Q: The target is a general stress protein from Bacillus: MNRAESIKIGEKSMTLKNLIELYRLCRSAQHQLYICTKKTMCKIKDLLELEMFRMSNREKECLIVIEGKEAETLIRKAKSIVYQTNVQ

The starting binder is an antibody Fv: VH: EVQLQQSGPGLVKPSQTLSLTCAISGDSVNGLIIGRNWIRQSPSRGLEWLGRTYYFKRWYNDYAVSVKSRITINPDTSKNQFSLQLNSVTPEDTAVYYCARQAQGLGETDNGHALDVWGQGTMVTVSS VL: QAVVTQPASVSGSPGQSITISCTGTSSNIGGYDYVSWYQQHPGKAPKLIIYEVSKRPSGISYRFSGSKSGNTASLTISGLQAEDEANYYCSSYASGISFGGGTKVTVL

Predicted complex (target, then binder):
């Protein structure tokens, strides 16, 4: 019943605001947030790890992975969060 | 160039198990959240998604409700393949079976959940 | 399972534009942007031509375009050519993959 769902996001979408909203979305729903690059798979357990990831990341694109029973629903909300702030 | 090459018998007797294999070249079966899907096609039901397996820390499976009690999809990382087993087949299971890749990885492939690479298809007839 | 519907057939003359509809619900087409279109010639596997509603994979002609409004996605083929004669399937990804029934395109 647990699933893992992902979206690919670019550097412009990796803002502190977006990442905090993603974290809060997952925490409130008891789902696990991961941020994956070609080099690392970072399990985001709290806001400190989220900030450490943001400050250290050099990759231009990442996978946002949400793991849990309702991962499909949450990944859709995550996409809305990320692209609502992405002006093109 | 990712390619999928299917193999397996084209004739299966009722009540037996249908077994097919999809060999992958140009890609790794355990690519991060890359769906390894089976789809079938018949004149009466058209295209029908059967299920998938994908890797993220461990292997996950999702199966269509219509076949969930009879289906198994297994990866084999040593051979870079994945398989379909469908138990207790009937003539209603006669179809062309396809394996397909569901794109979602990092790199050159866009993030779309679409089936971007398909195997050549295997006609499976269920008949006595 | 087939909660998305397509017309059975569409025809057009060479050089014209045609549009194929794919109608679902707010639970699939209306709620997600994971709409794809596949082209299938007789005896061949389906080929992805549009993903995420309107995006073309590398190597797909710009004559193919996609859009969505409400619960309906559309595939438009402009500059219709004989090689476009095939079956076309829409799909949506929501909890699993659902395919439309397919639309046979005939070039007159």
């Amino acid at each position: 019943m647990n699933r893992a769902e992902s979206i690919k996001i670019g550097e412009k979408s990796m803002t502190l605001k977006n990442l905090i909203e993603l974290y809060r979305l997952c925490r409130s729903a008891q789902h696990q947030l991961y941020i994956c690059t070609k080099k690392t798979m970072c399990k985001i357990k709290d806001l400190l790890e989220l900030e450490m990831f943001r400050m250290s990341n050099r990759e231009k694109e990442c996978l946002i992975v949400i793991e849990g029973k309702e991962a499909e629903t949450l990944i859709r909300k995550a996409k809305s969060i990320v692209y609502q702030t992405n002006v093109q | 160039e990712v390619q999928l090459q299917q193999s397996g018998p084209g004739l299966v007797k009722p009540s037996q198990t249908l077994s097919l294999t999809c060999a992958i070249s140009g890609d790794s079966v355990n690519g991060l959240i890359i769906g390894r899907n089976w789809i079938r096609q018949s004149p009466s039901r058209g295209l029908e998604w059967l299920g998938r397996t994908y890797y993220f820390k461990r292997w996950y499976n999702d199966y269509a409700v219509s076949v969930k009690s009879r289906i198994t999809i297994n990866p084999d990382t040593s051979k870079n393949q994945f398989s379909l087993q469908l138990n207790s087949v009937t003539p209603e299971d006669t179809a062309v079976y396809y394996c397909a890749r569901q794109a979602q990885g990092l790199g050159e492939t866009d993030n779309g959940h679409a089936l971007d690479v398909w195997g050549q298809g295997t006609m499976v007839t269920v008949s006595s | 399972q087939a909660v998305v519907t397509q017309p059975a057939s569409v025809s057009g003359s060479p050089g014209q534009s045609i549009t194929i509809s794919c109608t679902g619900t707010s639970s699939n087409i209306g709620g997600y942007d994971y709409v794809s279109w596949y082209q299938q010639h007789p005896g061949k596997a389906p080929k992805l031509i549009i993903y995420e509603v309107s995006k073309r994979p590398s190597g797909i002609s710009y004559r193919f375009s996609g859009s969505k409004s409400g619960n309906t996605a559309s595939l438009t083929i402009s500059g219709l050519q004989a090689e476009d004669e095939a079956n076309y399937y829409c799909s949506s990804y929501a909890s699993g993959i659902s395919f439309g029934g397919g639309t046979k395109v005939t070039v007159l």

Where do they meet?

A: The heavy chain covers the target's strands, around A4, Y34, M41, V65 and E67, while the light chain reaches helical residues E72 and R76. Numbering runs sequentially along each chain, not by an antibody scheme. None of these binders has been made or tested, so structures and outcomes alike are predictions. Each round is compared with the reference, the best design so far.

Q: So if I introduce heavy-chain F56L and light-chain Y93F, does binding go down?

A: Yes, predicted binding drops sharply. Heavy-chain F56 normally nestles among target A4, Y34, C36, M41 and V65, and light-chain Y93 hydrogen-bonds to target R3 and E5. The mutant cannot be placed reliably, so its contacts are unknown. Leucine may underfill that largely hydrophobic patch, and phenylalanine lacks tyrosine's hydroxyl.

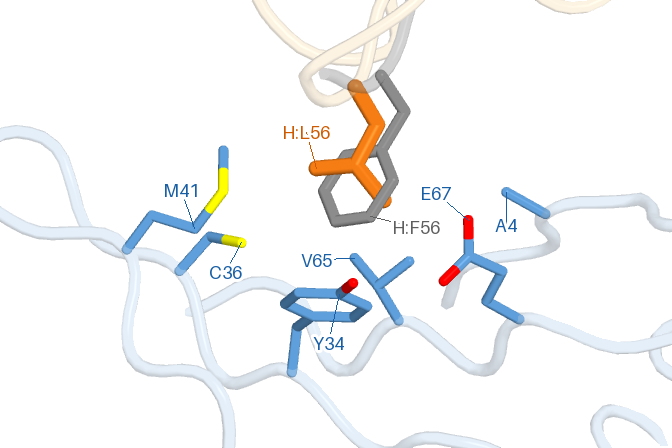
Heavy-chain F56L near target Y34, M41 and V65, with the old side chain gray, the new one orange and target residues blue. The close-ups each come from a single predicted structure, whose polar contacts are dashed; a bond that most other predictions lack is treated as absent in the text.

Q: Would you expect heavy-chain K57F and light-chain A94R to help this binder engage the target?

A: No, they are expected to hinder it. Heavy-chain K57 lies along target Y34 and M41, hydrogen-bonding to that tyrosine and forming a salt bridge with target E67. Phenylalanine keeps only the methionine contact. Heavy-chain R58 takes over the bridge and light-chain R94 settles against target E72, apparently without compensating.

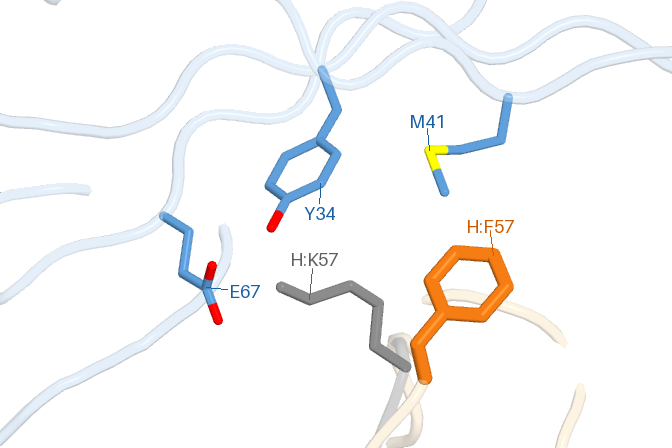
Heavy-chain K57F near target Y34, M41 and E67.

Q: Can you tell me whether heavy-chain F56L with light-chain Y32D improves or worsens binding?

A: It greatly worsens predicted binding, leaving no trustworthy arrangement. Light-chain Y32 ordinarily rests against target R76, and losing its ring may matter. However, F56L is common to both collapses, which casts suspicion on the heavy-chain mutation.

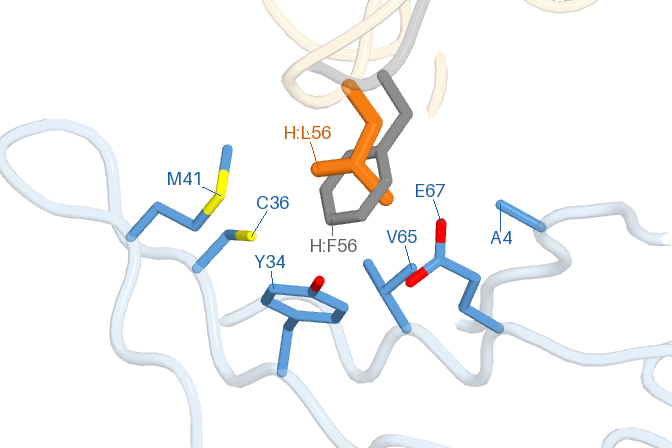
Heavy-chain F56L near target A4, Y34, C36, M41 and V65.

Q: I was wondering whether heavy-chain Q104L and N111W make this a weaker binder.

A: Yes, weaker in the prediction. Heavy-chain Q104 hydrogen-bonds to the backbone of target S6, whereas leucine, lacking an amide, only grazes that residue. Heavy-chain position 111 finds no lasting partner either way. The salt bridge from heavy-chain R52 to target E5 also goes, suggesting the disturbance spreads.

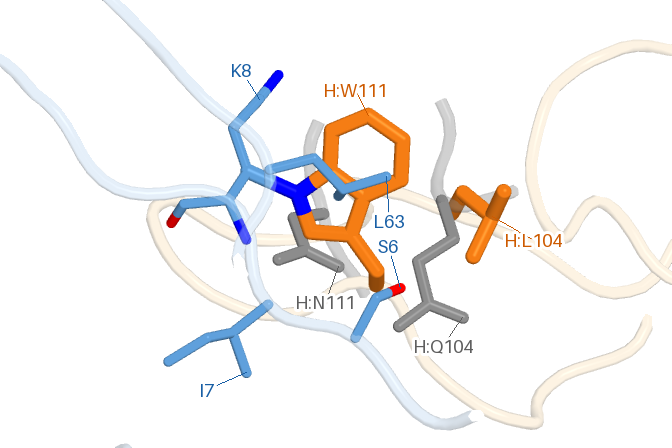
Heavy-chain Q104L and N111W with target S6, I7, K8 and L63.

Q: Rate heavy-chain K57Y with light-chain G31S as positive, negative, or null for affinity.

A: Negative, by prediction. Tyrosine still lies against target Y34 and M41, but loses lysine's hydrogen bond and its bridge to target E67. Light-chain position 31 merely brushes target R76 before and after, so the lost polar contacts are the likelier cause.

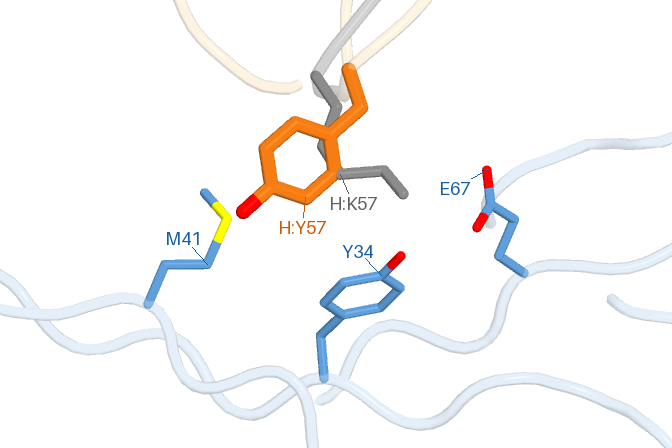
Heavy-chain K57Y near target Y34, M41 and E67.

Q: If I introduce heavy-chain H113G and light-chain D33G, does binding go down?

A: No, predicted binding holds about steady, and the starting design remains the reference. The histidine only skims target E5 and S6, while neither the aspartate nor the new glycines make stable contact, so there seems little to lose. Light-chain Y32 leaves target R76 as light-chain Y34 meets target K79.

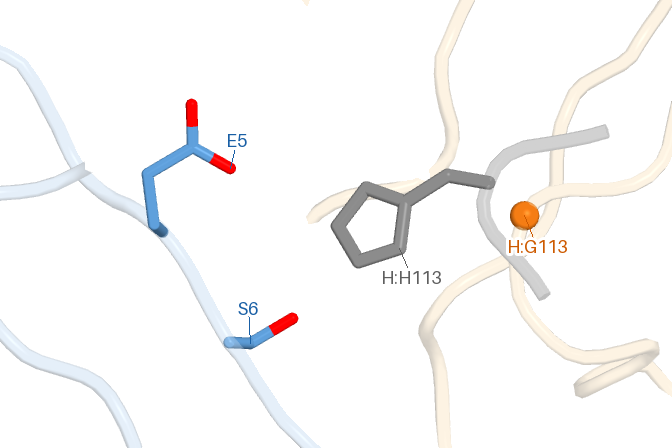
Heavy-chain H113G near target E5 and S6.

Q: Would you expect heavy-chain L106F and light-chain Y32K to help engagement?

A: Yes, they are predicted to help, and both enter the reference. Light-chain K32 keeps the contact with target R76 despite their like charges, and adds a salt bridge to target E72. Heavy-chain F106 stays against target T37, K38, C62 and L63, trading E61 for K8. Nearby, heavy-chain Q104 and G107 gain hydrogen bonds. Either mutation could be responsible.

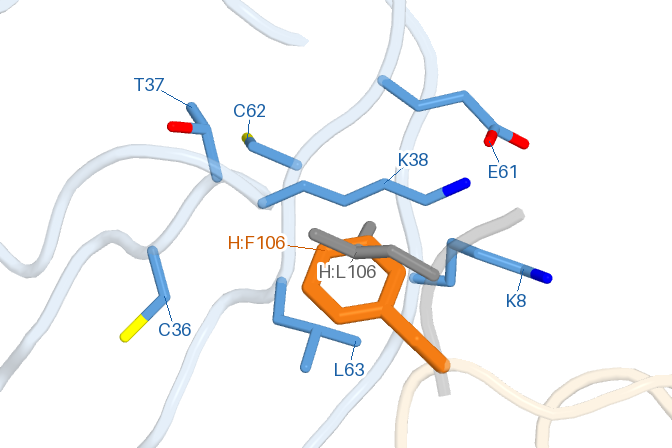
Heavy-chain L106F near target K8, T37, K38, C62 and L63.

Q: Can you tell me whether heavy-chain L32P and F56A improve or worsen binding?

A: They worsen it severely in the model, with no dependable placement. Heavy-chain L32 has only glancing contact with target C36 and M41, though proline could distort its loop. Alanine at heavy-chain 56 would leave the hydrophobic patch largely uncovered.

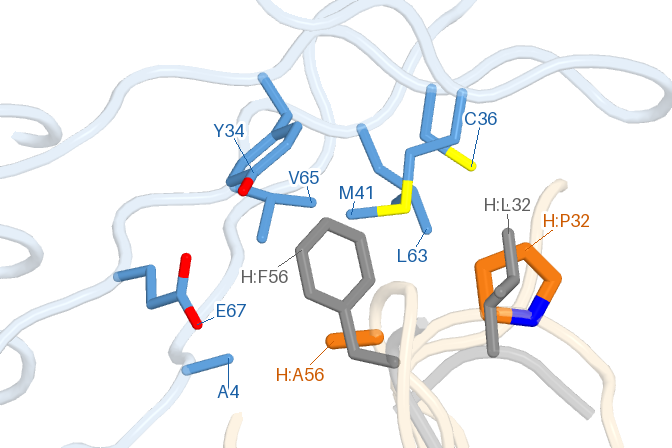
Heavy-chain F56A and L32P near target Y34, C36, M41 and V65.

Q: Might you tell me if heavy-chain F56I and light-chain S95Y make a weaker binder?

A: Yes, a far weaker one is predicted, again without a reliable structure. Isoleucine is hydrophobic but branched, so the patch may need a flat ring. Light-chain S95 ordinarily makes backbone hydrogen bonds with target R3 and E72, which a bulky tyrosine could also upset.

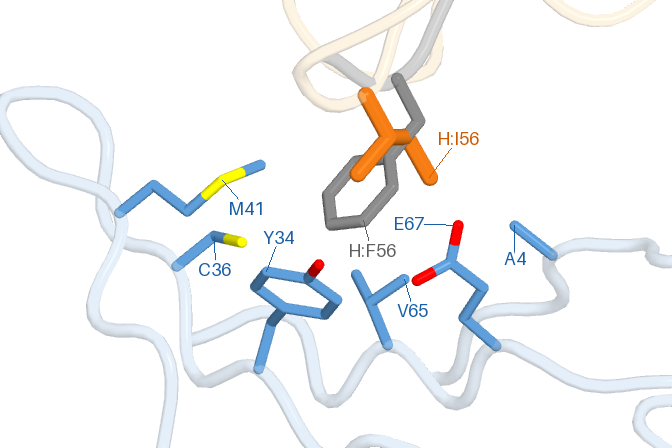
Heavy-chain F56I near target A4, Y34, C36, M41 and V65.

Q: Rate heavy-chain F106L with light-chain Y34D as positive, negative, or null for affinity.

A: Most likely null, as computed, so the reference stands. Leucine covers the same target surface except K8, and nearby hydrogen bonds rearrange. Aspartate gives up light-chain Y34's faint contacts with target I75 and K79. This hints that light-chain K32 contributes more to the earlier gain than heavy-chain F106.

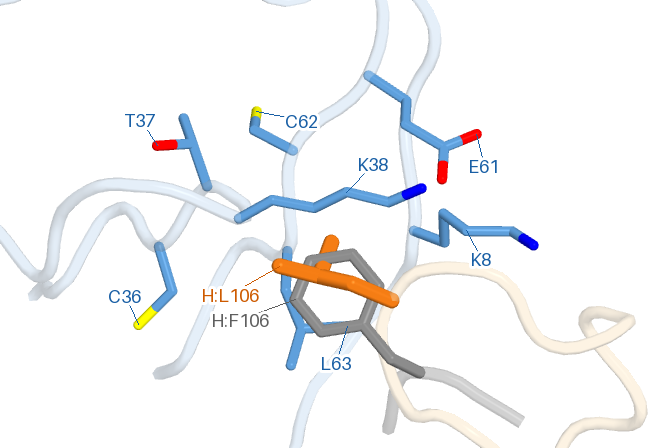
Heavy-chain F106L near target K8, T37, K38, C62 and L63.

Q: So if I introduce light-chain K32L and S95L, does binding go down?

A: Yes, modelled binding drops. Light-chain L32 still touches target R76 but cannot form the salt bridge to target E72. Light-chain L95 keeps its backbone hydrogen bond with that glutamate and loses the one with target R3. Both losses plausibly contribute.

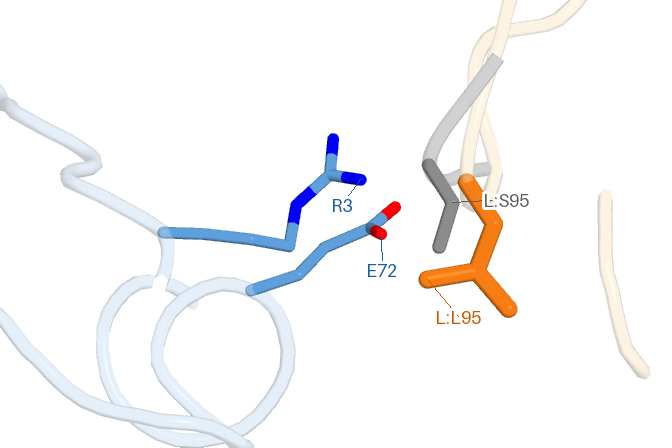
Light-chain S95L near target R3 and E72.

Q: Would you expect heavy-chain K57R and light-chain G31A to help engagement?

A: Yes, the prediction improves, and both join the reference. Arginine preserves lysine's interactions with target Y34, M41 and E67, perhaps with better geometry from its broader charged group. Alanine, like glycine, only grazes target R76. Elsewhere, light-chain Y34 gains a hydrogen bond to target E72, and bonds around target K8 reshuffle. Contacts at the mutated positions alone don't explain the gain.

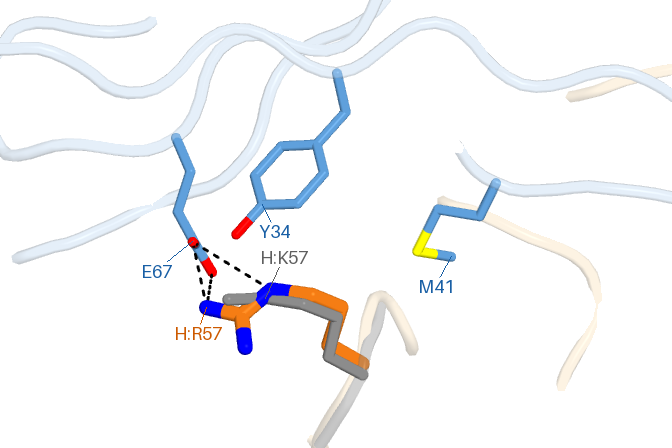
Heavy-chain K57R near target Y34, M41 and E67.

Q: Can you tell me whether heavy-chain Y54W with light-chain K32E improves or worsens binding?

A: It worsens predicted binding substantially, and the binder shifts. Tryptophan still touches target A4 but loses tyrosine's hydrogen bond to its backbone. Light-chain E32 abandons target E72 and R76 to pair with target K79, plausibly repelled by the glutamate. Heavy-chain F56 also loses touch with target A4.

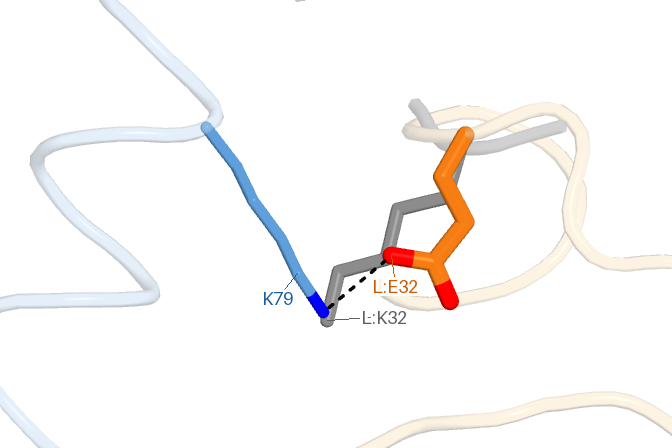
Light-chain K32E near target K79, with the old binder laid onto the new pose.

Q: I was wondering whether heavy-chain R57K and light-chain K32Y make this a weaker binder.

A: Yes, much weaker, as modelled. Heavy-chain K57 keeps arginine's partners. Light-chain Y32 retains target R76 but lacks the bridge to target E72, and light-chain Y34 releases that glutamate too. This points toward the light-chain mutation, without isolating it.

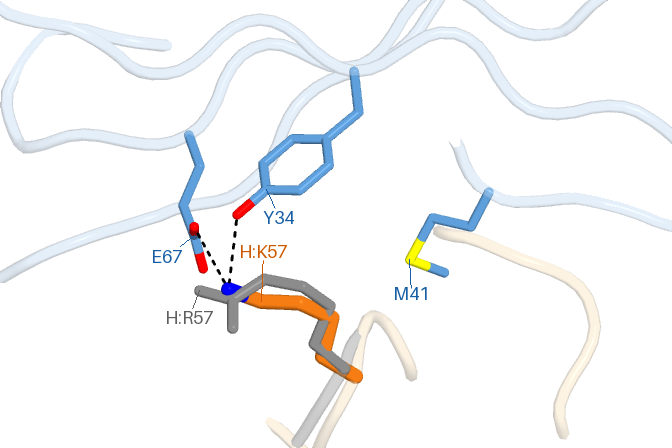
Heavy-chain R57K near target Y34, M41 and E67.

Q: Rate light-chain E52D and Y93L as positive, negative, or null for affinity.

A: Negative is the prediction. Aspartate preserves the salt bridge from light-chain 52 to target K79. Leucine exchanges tyrosine's hydrogen bond to target R3 for contact with target E72, while light-chain Y34 loses its hold there. A nonpolar side chain probably suits this charged corner poorly.

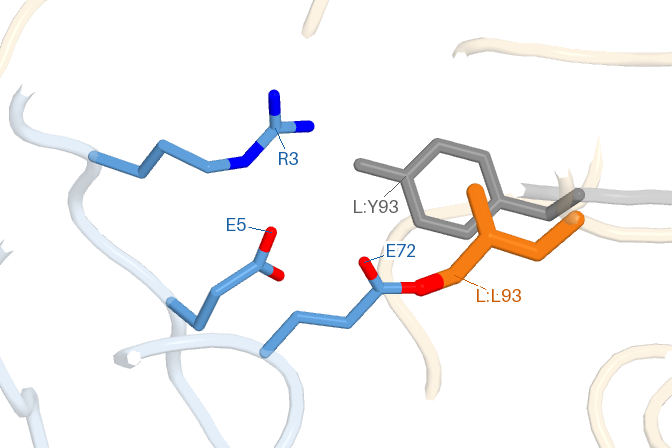
Light-chain Y93L near target R3, E5 and E72.

Q: If I introduce heavy-chain R57L and light-chain K32Y, does binding go down?

A: Yes, computed binding falls steeply. Leucine stays against target Y34 and M41 but loses the hydrogen bond and the bridge to target E67. Light-chain positions 32 and 34 again release target E72. Heavy-chain R58 pairs with target E67, which seems insufficient.

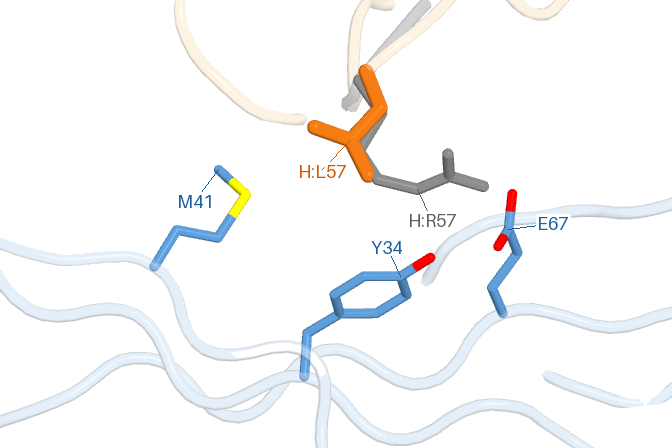
Heavy-chain R57L near target Y34, M41 and E67.

Q: Would you expect heavy-chain N30D and Q102M to help engagement?

A: Yes, they are expected to help, and the reference takes both. Neither position touches the target consistently, before or after. A backbone hydrogen bond to target K8 passes from heavy-chain E108 to G107, hinting at a loop adjustment, but the contacts don't explain the improvement.

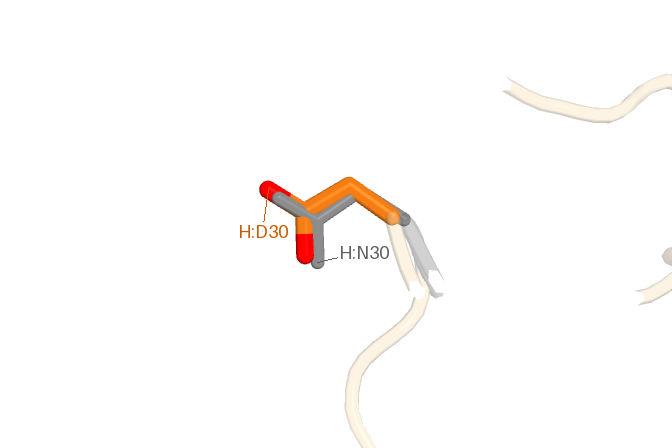
Heavy-chain N30D, with no target residue close enough to be drawn.

Q: Which design is best overall?

A: The one carrying heavy-chain N30D, K57R, Q102M and L106F with light-chain G31A and Y32K. It is predicted to bind far better than the start, with a confidently modelled interface. Its sequence is: VH: EVQLQQSGPGLVKPSQTLSLTCAISGDSVDGLIIGRNWIRQSPSRGLEWLGRTYYFRRWYNDYAVSVKSRITINPDTSKNQFSLQLNSVTPEDTAVYYCARMAQGFGETDNGHALDVWGQGTMVTVSS VL: QAVVTQPASVSGSPGQSITISCTGTSSNIGAKDYVSWYQQHPGKAPKLIIYEVSKRPSGISYRFSGSKSGNTASLTISGLQAEDEANYYCSSYASGISFGGGTKVTVL

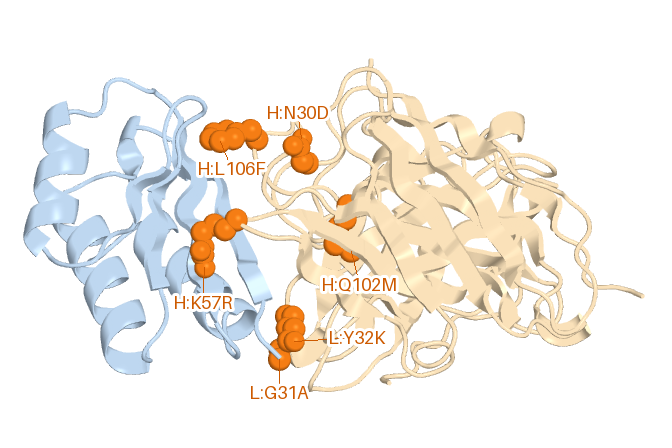
The final complex, target pale blue and binder pale orange, with side chains that differ from the start as orange spheres.

Q: What does this target want from a binder?

A: On the strands, the predictions favor phenylalanine at heavy-chain 56, over target A4, Y34, C36, M41 and V65. Heavy-chain 57 does best with a long, positive side chain reaching target E67, arginine in the best design. Heavy-chain 106 appears to accept leucine or phenylalanine. At the helical edge, they favor lysine at light-chain 32, paired with target E72. They also favor keeping the hydrogen bonds from heavy-chain Y54 and Q104 and light-chain Y93 to target A4, E5 and R3, respectively.

They argue against smaller aliphatic residues at heavy-chain 56, uncharged ones at heavy-chain 57, neutral or acidic ones at light-chain 32, and trading hydrogen bonds for hydrophobic bulk. Because the mutations come in pairs, each single-position preference remains an inference.